Student: The target is a bacterial LuxR family transcriptional regulator, with this sequence: MVSEKPIRLVIADDNPRIRSQIRRALEEGGCDVCAEGASADDAVALTREHRPDVALLDIHMPGNGISAAQRISRGSPQTAVVMLTQSTEDDDLFDSLRAGASGYLLKGADPATLAGTLRGVLLGEAAMPPALVMRVMQEFRGPSRRKFLRKSAAADKLSAREWEVMEMLSQGLSTDEVGKRMFVSPTTVRVHVSSVLRKLRVKDRESALRLLGGDAQD

The starting minibinder is: SDEEFAKEAYKYFINQFKKYGDKELEEELKEVFSEDNLKKALKEVEELRKKGKKLTLITLLFIAIKEYRR

The two are predicted to dock like this:
């Protein structure tokens, strides 16, 4: 079910050529662009004044678009904040979500699809490229977990003790530290590593760690 | 209802993840949307609705992820 009235929007981006391109695409898609701004302060003030359905914000503009997203989310919670930006940086993505953004779109997408995407936002639909959704899920493990071993078919060949050993080694612990945590000698830890090498048919620890799913450093 | 909102979110994201074939992400999504974690996450959803916040499937996913990482 599509809305019978135009979506009212505020756009904020400090590049006038990009603003013009976005405005044209939205108006051709039947949206009502109430106002345009070039800064975070503009975005906040115009959103307060016009009370739009959507505030479409670039991140890299004077005053920081993520700051504008937070201020709009707190002061105008009925307005859906959607980022439209060139940034693919993880910190920008997560900070935008923490600020209350309802969507995160990349400027490289076809502008003709933008109006339909924003209508979906107002119906509660996702407005984020699937690749970015996957990056949000991956970040939920934290930076140290990206160096952590992933479960794999190769990992199914390992005993629980062998898996424990390899997990700790992937985190950067020495054989001595692993031994202390497991209450065994470093020699026993080396026996477990040797067993892993045999089971995985690899020549050394670095190869085993790569096969188990992550680039871990000793 | 917020429970139906959560079911819709899970359906949408699991279908997206299946297209990329990453079974580990599929299993992680299942845990993020587990009954125990959703119980906590939906409390925050309710509070945000009281403030009039416009919520989407992305908003719910982020709340659920944030709660799961606690």
């Amino acid at each position: 079910m599509v809305s019978e009235k135009p979506i009212r929007l505020v756009i904020a981006d400090d590049n006038p050529r990009i603003r013009s391109q976005i405005r044209r695409a939205l108006e051709e898609g039947g949206c009502d662009v109430c106002a345009e701004g070039a800064s975070a302060d503009d975005a906040v003030a115009l959103t307060r004044e016009h009370r739009p359905d959507v505030a479409l914000l670039d991140i890299h503009m004077p005053g920081n678009g993520i700051s504008a997203a937070q201020r709009i989310s707190r002061g105008s919670p009925q307005t859906a904040v959607v980022m439209l930006t060139q940034s693919t940086e993880d910190d920008d993505l997560f900070d935008s979500l923490r600020a209350g953004a309802s969507g995160y779109l990349l400027k490289g997408a076809d502008p003709a699809t933008l109006a339909g995407t924003l209508r979906g936002v107002l119906l509660g639909e996702a407005a984020m490229p699937p690749a970015l959704v996957m990056r949000v899920m991956q970040e939920f493990r934290g930076p140290s977990r990206r160096k952590f071993l992933r479960k794999s078919a190769a990992a199914d060949k390992l005993s629980a003790r062998e898996w424990e050993v390899m997990e700790m080694l992937s985190q950067g612990l020495s054989t001595d530290e692993v031994g202390k945590r497991m209450f065994v000698s470093p020699t026993t830890v080396r026996v477990h590593v040797s067993s892993v090498l045999r089971k995985l048919r690899v020549k050394d620890r670095e190869s085993a760690l790569r096969l188990l799913g992550g680039d871990a450093q000793d | 209802s917020d429970e139906e909102f959560a079911k819709e979110a899970y359906k949408y994201f699991i279908n997206q993840f299946k297209k990329y074939g990453d079974k580990e992400l599929e299993e992680e999504l299942k845990e993020v949307f587990s009954e125990d974690n959703l119980k906590k996450a939906l409390k925050e959803v309710e509070e945000l609705r009281k403030k009039g916040k416009k919520l989407t499937l992305i908003t719910l996913l982020f709340i659920a992820i944030k709660e799961y990482r606690r």

All the structures and binding outcomes we discuss are computational predictions, not measurements.

What happens in a mutant that combines T59Y and L61M in the binder's fourth helix?

Tutor: Beforehand, T59 only grazes target A101 and S102, and L61 lightly brushes target V133 and M137. The pair is predicted to be deleterious, so the starting design remains the parent sequence, the one we build on and compare against. The mutant cannot be placed reliably on the target, so no contacts explain the result or single out either substitution.

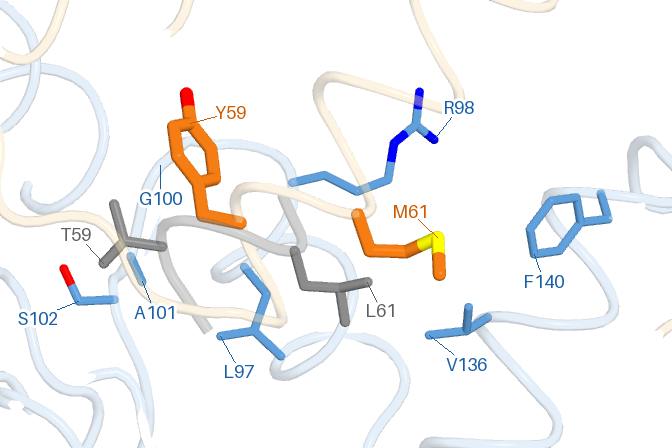
T59Y and L61M are shown with old side chains in gray, new ones in orange and target residues, including A101, S102 and V136, in blue. Only one of the repeated predictions is pictured each time, with dashes for its possible hydrogen bonds; the text goes by what most predictions agree on, which may be fewer bonds.

Student: What about E28L, in the second helix?

Tutor: The glutamate rests against target F140. With leucine, predicted affinity rises, and this mutant becomes the parent sequence. L28 reaches target M137 and R141 as well as F140, although binder K53 and R69 lose hydrogen bonds to target S73 and the F140 backbone, respectively. A nonpolar side chain probably suits this methionine and phenylalanine surface better than a carboxylate, which is costly to take out of water.

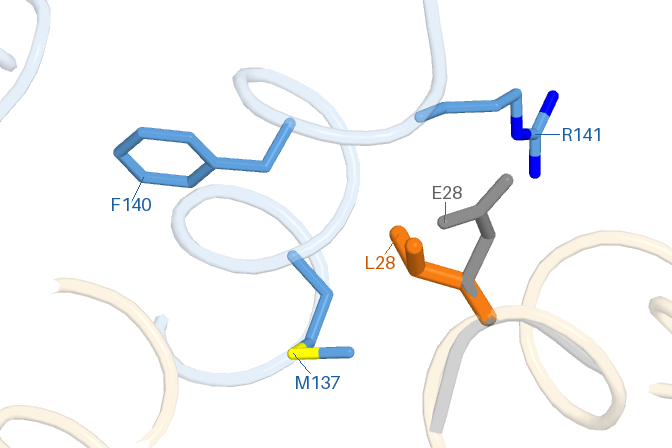
E28L is shown beside target M137, F140 and R141, with the old binder laid onto the new pose.

Student: Suppose L28K comes together with I65V in the fourth helix.

Tutor: L28 and I65 share target M137 and F140, with L28 also touching R141. Predicted affinity falls sharply, and the parent sequence stays. K28 hardly reaches M137 and R141, while V65 keeps only F140. Putting a positive charge near an arginine and shortening a nonpolar neighbor could both weaken the packing, but their effects cannot be separated here.

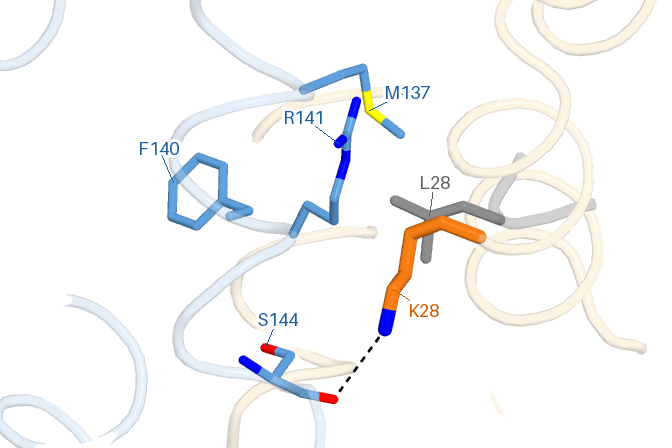
L28K is shown with target M137, F140, R141 and S144.

Student: How does L57Y fare, at the start of the fourth helix?

Tutor: L57 lies against target E125 and A126, and its backbone hydrogen-bonds to that of target G124. The substitution is predicted to be neutral and is not kept. Tyrosine preserves the bond and lies against G124 and E125, while the preceding binder loop gains and loses hydrogen bonds. The position may be tolerant because a bond between backbones needs no particular side chain.

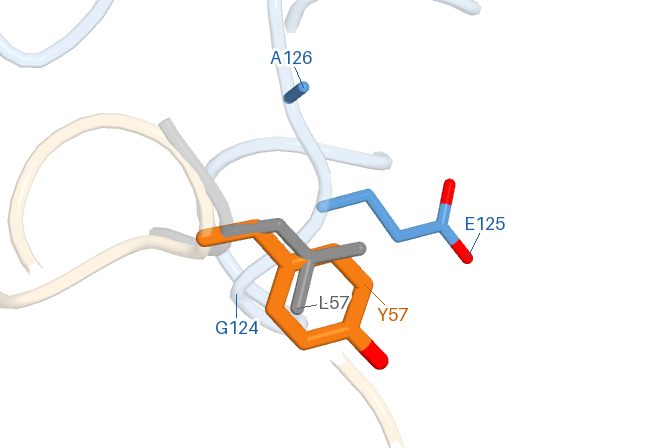
L57Y is shown next to target G124, E125 and A126.

Student: And L25F, back in the second helix?

Tutor: L25 touches target M134, M137, Q138 and R141. The mutant ranks lower, so leucine stays. Phenylalanine meets the same residues, and binder K53 even regains its hydrogen bond to target S73, so the contacts do not explain the drop. The rigid, bulkier ring may simply fit less comfortably.

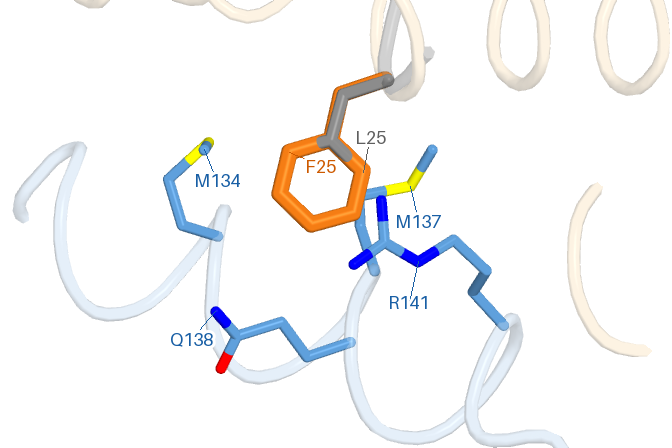
L25F is shown among target M134, M137, Q138 and R141, with the old binder overlaid on the new pose.

Student: What if two tyrosines are replaced, with Y20N and Y68E?

Tutor: Y20, in the first helix, touches target M134, while Y68, in the fourth, has no consistent partner on the target. Together the substitutions are predicted to be harmless but bring no gain, and neither is carried forward. N20 still touches M134, and E68 now meets target F140. Neither ring seems essential, though opposing effects could be cancelling.

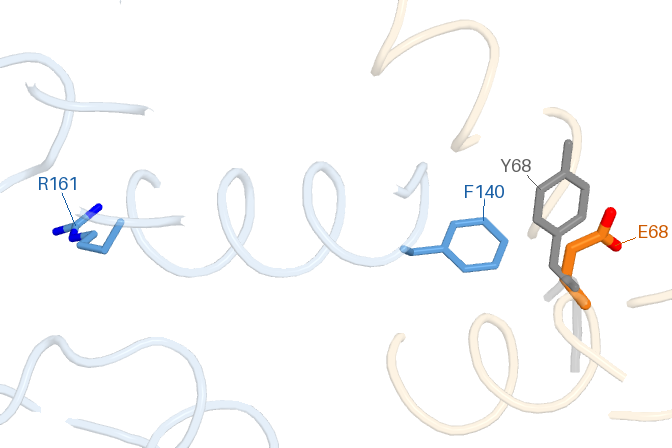
Y68E is shown with target F140 and R161.

Student: What comes of pairing L28F with T56S?

Tutor: L28 sits against target M137, F140 and R141. T56, in the loop before the fourth helix, hydrogen-bonds to the backbone of target S102 and nestles against S102, V121 and G124. This pair is predicted to destabilize the complex greatly and is dropped. F28 keeps the leucine's partners. S56 retains the hydrogen bond and G124, but no longer fits against S102 or V121. Losing threonine's methyl group may loosen the loop's fit, or the ring at 28 may be awkward; either could be responsible.

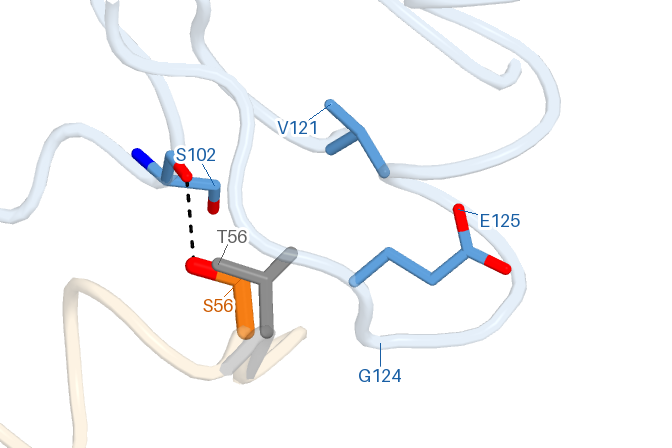
T56S is shown near target S102, V121, G124 and E125.

Student: What does F13M do in the first helix?

Tutor: F13 leans on target V133. The mutant ranks far lower, so phenylalanine is retained. Methionine still reaches V133, but other contacts rearrange. Binder T56 loses touch with target G124, binder L57 loses its backbone bond to that glycine, and binder F5 now meets it. Binder I58 trades target A126 for L97. The ring plausibly braces the binder so that these other residues line up with the target loop.

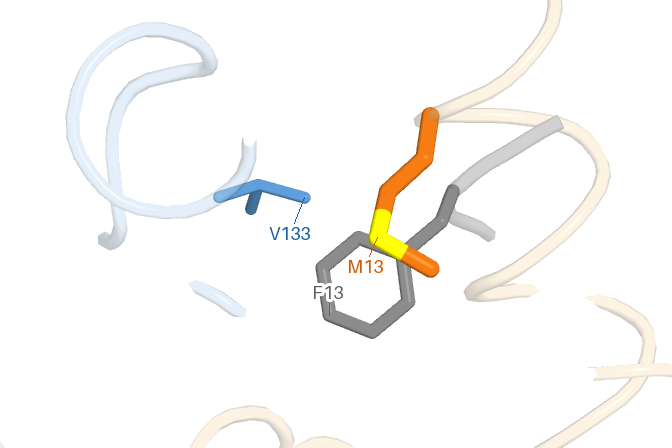
F13M is shown beside target V133.

Student: Does swapping one isomer for another, as in I65L, make a difference?

Tutor: I65 contacts target M137 and F140. Leucine is predicted to be beneficial and joins the parent sequence. It has the same partners, and binder R69 recovers its hydrogen bond to the F140 backbone. Leucine branches farther from the main chain and generally suits helices better than isoleucine, which may let this helix settle more snugly.

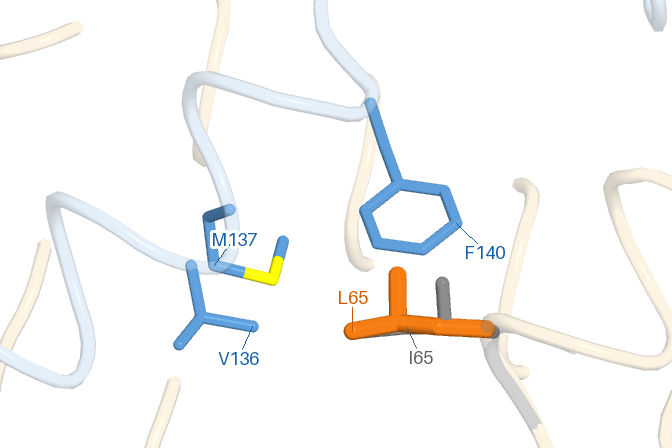
I65L is shown with target V136, M137 and F140.

Student: And L65V, at that same position?

Tutor: Starting from leucine against target M137 and F140, predicted affinity falls, so L65 stays. Valine touches both residues, but binder R69 loses its bond to the F140 backbone and binder T59 loses contact with target S102. Like isoleucine, valine branches close to the main chain, which supports the idea that leucine's shape matters here.

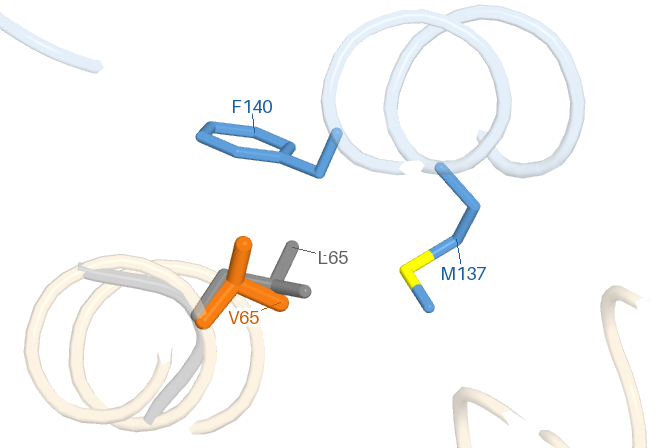
L65V is shown against target M137 and F140, with the old binder superimposed on the new pose.

Student: What happens when L57Y returns alongside T59N?

Tutor: In this parent sequence, L57 makes just its backbone bond to target G124, and T59 touches target S102. The combination is predicted to stabilize the complex, and both substitutions are kept. Y57 adds contact with target G124 and E125, while N59 hydrogen-bonds to S102 and the backbone of target A101. The pose shifts, bringing binder Y12 and F13 into new contacts around target A126, as binder K54 and R69 give up hydrogen bonds. Asparagine's amide, which can both donate and accept hydrogen bonds, is the likelier contributor, since L57Y alone is neutral. That comparison uses an earlier parent sequence, however, and the two may cooperate.

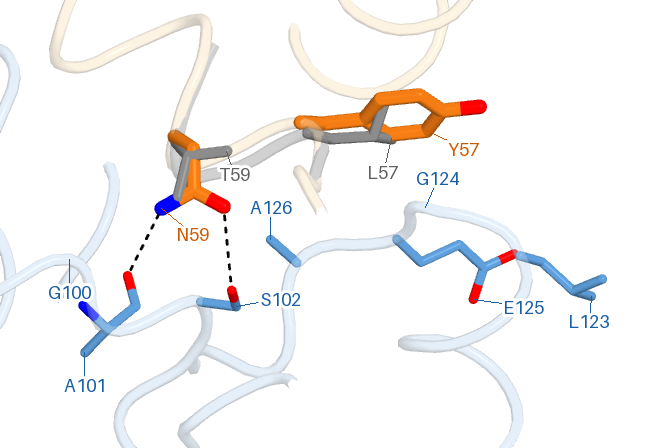
L57Y and T59N are shown with target residues including A101, S102, G124 and E125, with the old binder laid onto the new pose.

Student: What about removing a side chain altogether with L25G?

Tutor: L25 still lies against target M134, M137, Q138 and R141. Predicted affinity is about unchanged, and the parent sequence keeps leucine. Glycine only skims M137 and R141; binder D22 picks up M134, and binder E24 loses a salt bridge to target R145. D22 may partly compensate. Considering L25F too, this position seems more sensitive to added bulk than to lost contact.

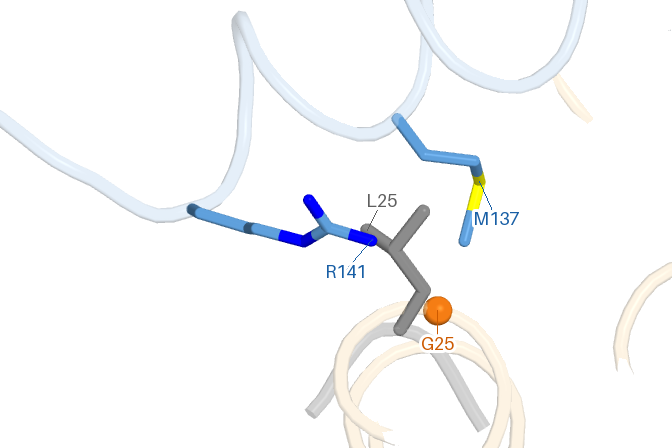
L25G is shown near target M137 and R141, with the old binder overlaid on the new pose.

Student: How do Q16L and D22Q behave together?

Tutor: Q16, in the first helix, touches target P130, and D22, in the following loop, forms a salt bridge with target R141. The mutant ranks higher and becomes the parent sequence. L16 spans target P130 and V133, while Q22 exchanges the salt bridge for contact with target M134. Binder K54 engages target L122, and the recently gained contacts of binder Y12 and F13 disappear. Better coverage of nonpolar surface may outweigh the lost charge pair, but neither substitution can take the credit alone.

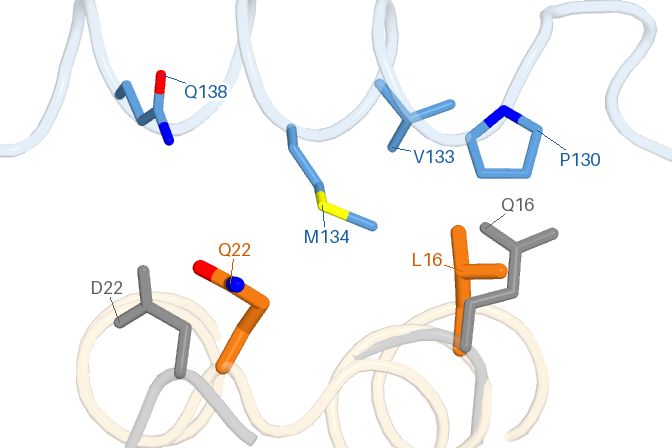
Q16L and D22Q are shown with target P130, V133, M134 and Q138, with the old binder superimposed on the new pose.

Student: What is the prediction for I58Q with K66Y, both in the fourth helix?

Tutor: I58 rests on target A126 and M128, while K66 makes only glancing contact with target F140 and F183. The pair is predicted to be harmful and is set aside. Q58 keeps the isoleucine's partners and hydrogen-bonds to the backbones of target S102 and A127, but binder N59 loses its hold on S102. Y66 merely brushes target R98 and F140. The new bonds may not repay the cost of burying an amide and displacing N59, although the tyrosine could contribute too.

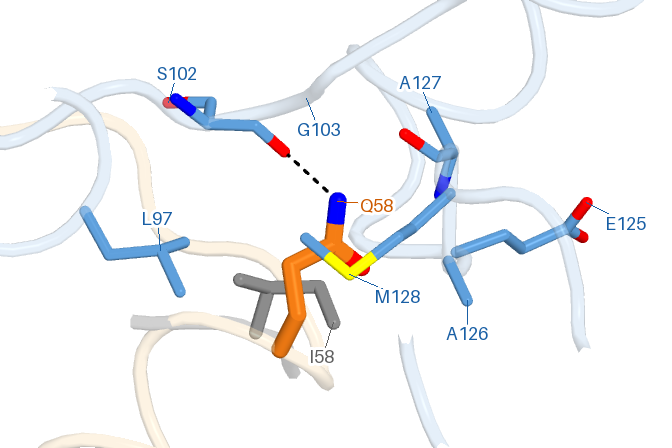
I58Q is shown among target residues including S102, A126, A127 and M128.

Student: And N59Y on its own?

Tutor: N59 hydrogen-bonds to target S102 and the backbone of target A101. Tyrosine is predicted to be deleterious, so asparagine stays. The ring touches target G100 and makes neither bond, while binder T56 loses target V121 and binder F62 loses target F140. This spot probably favors a small polar side chain, which also fits the earlier mutant containing T59Y.

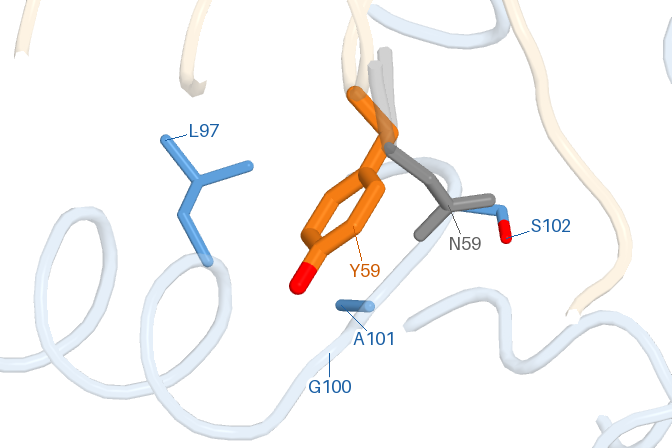
N59Y is shown with target L97, G100, A101 and S102.

Student: What does Y20H change?

Tutor: Y20 lies over target P130 and M134. Histidine is predicted to be neutral, and the parent sequence is unchanged. It touches the same residues, suggesting that a smaller, more polar side chain is enough here, in keeping with the mutant containing Y20N.

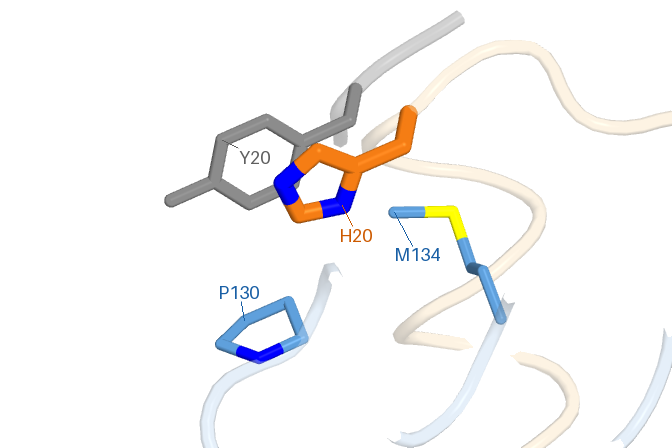
Y20H is shown beside target P130 and M134.

Student: Which design ranks highest overall?

Tutor: The one carrying Q16L, D22Q, E28L, L57Y, T59N and I65L, whose predicted affinity is far above that of the start: SDEEFAKEAYKYFINLFKKYGQKELEELLKEVFSEDNLKKALKEVEELRKKGKKLTYINLLFIALKEYRR

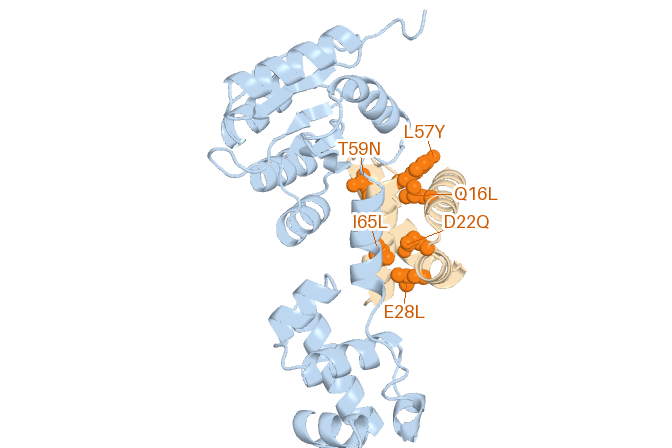
The whole final complex is shown with the target in pale blue, the binder in pale orange and the side chains that differ from the start as orange spheres.

Student: So what does this target want from a binder?

Tutor: The predictions favor well-shaped nonpolar side chains along the target helix bearing P130, V133, M134, M137 and F140. That means leucine at binder positions 28 and 65 and phenylalanine at 13, with L16 and Q22 favored as a pair. Binder F17, L29 and F62 also lie on this surface, though no mutant tests them.

On the target loops around S102 and G124, the predictions favor hydrogen bonds combined with a close fit: a small amide at binder position 59 and a backbone bond from 57, where either leucine or tyrosine serves. Binder T56 and I58 look worth keeping, though the evidence comes from paired substitutions.

They disfavor aromatic bulk at binder positions 25 and 59, methionine at 13, valine at 65 and probably either charge at 28. Position 20 accepts smaller polar residues, and 25 tolerates even glycine, so a side chain that touches the target widely does not necessarily add predicted affinity.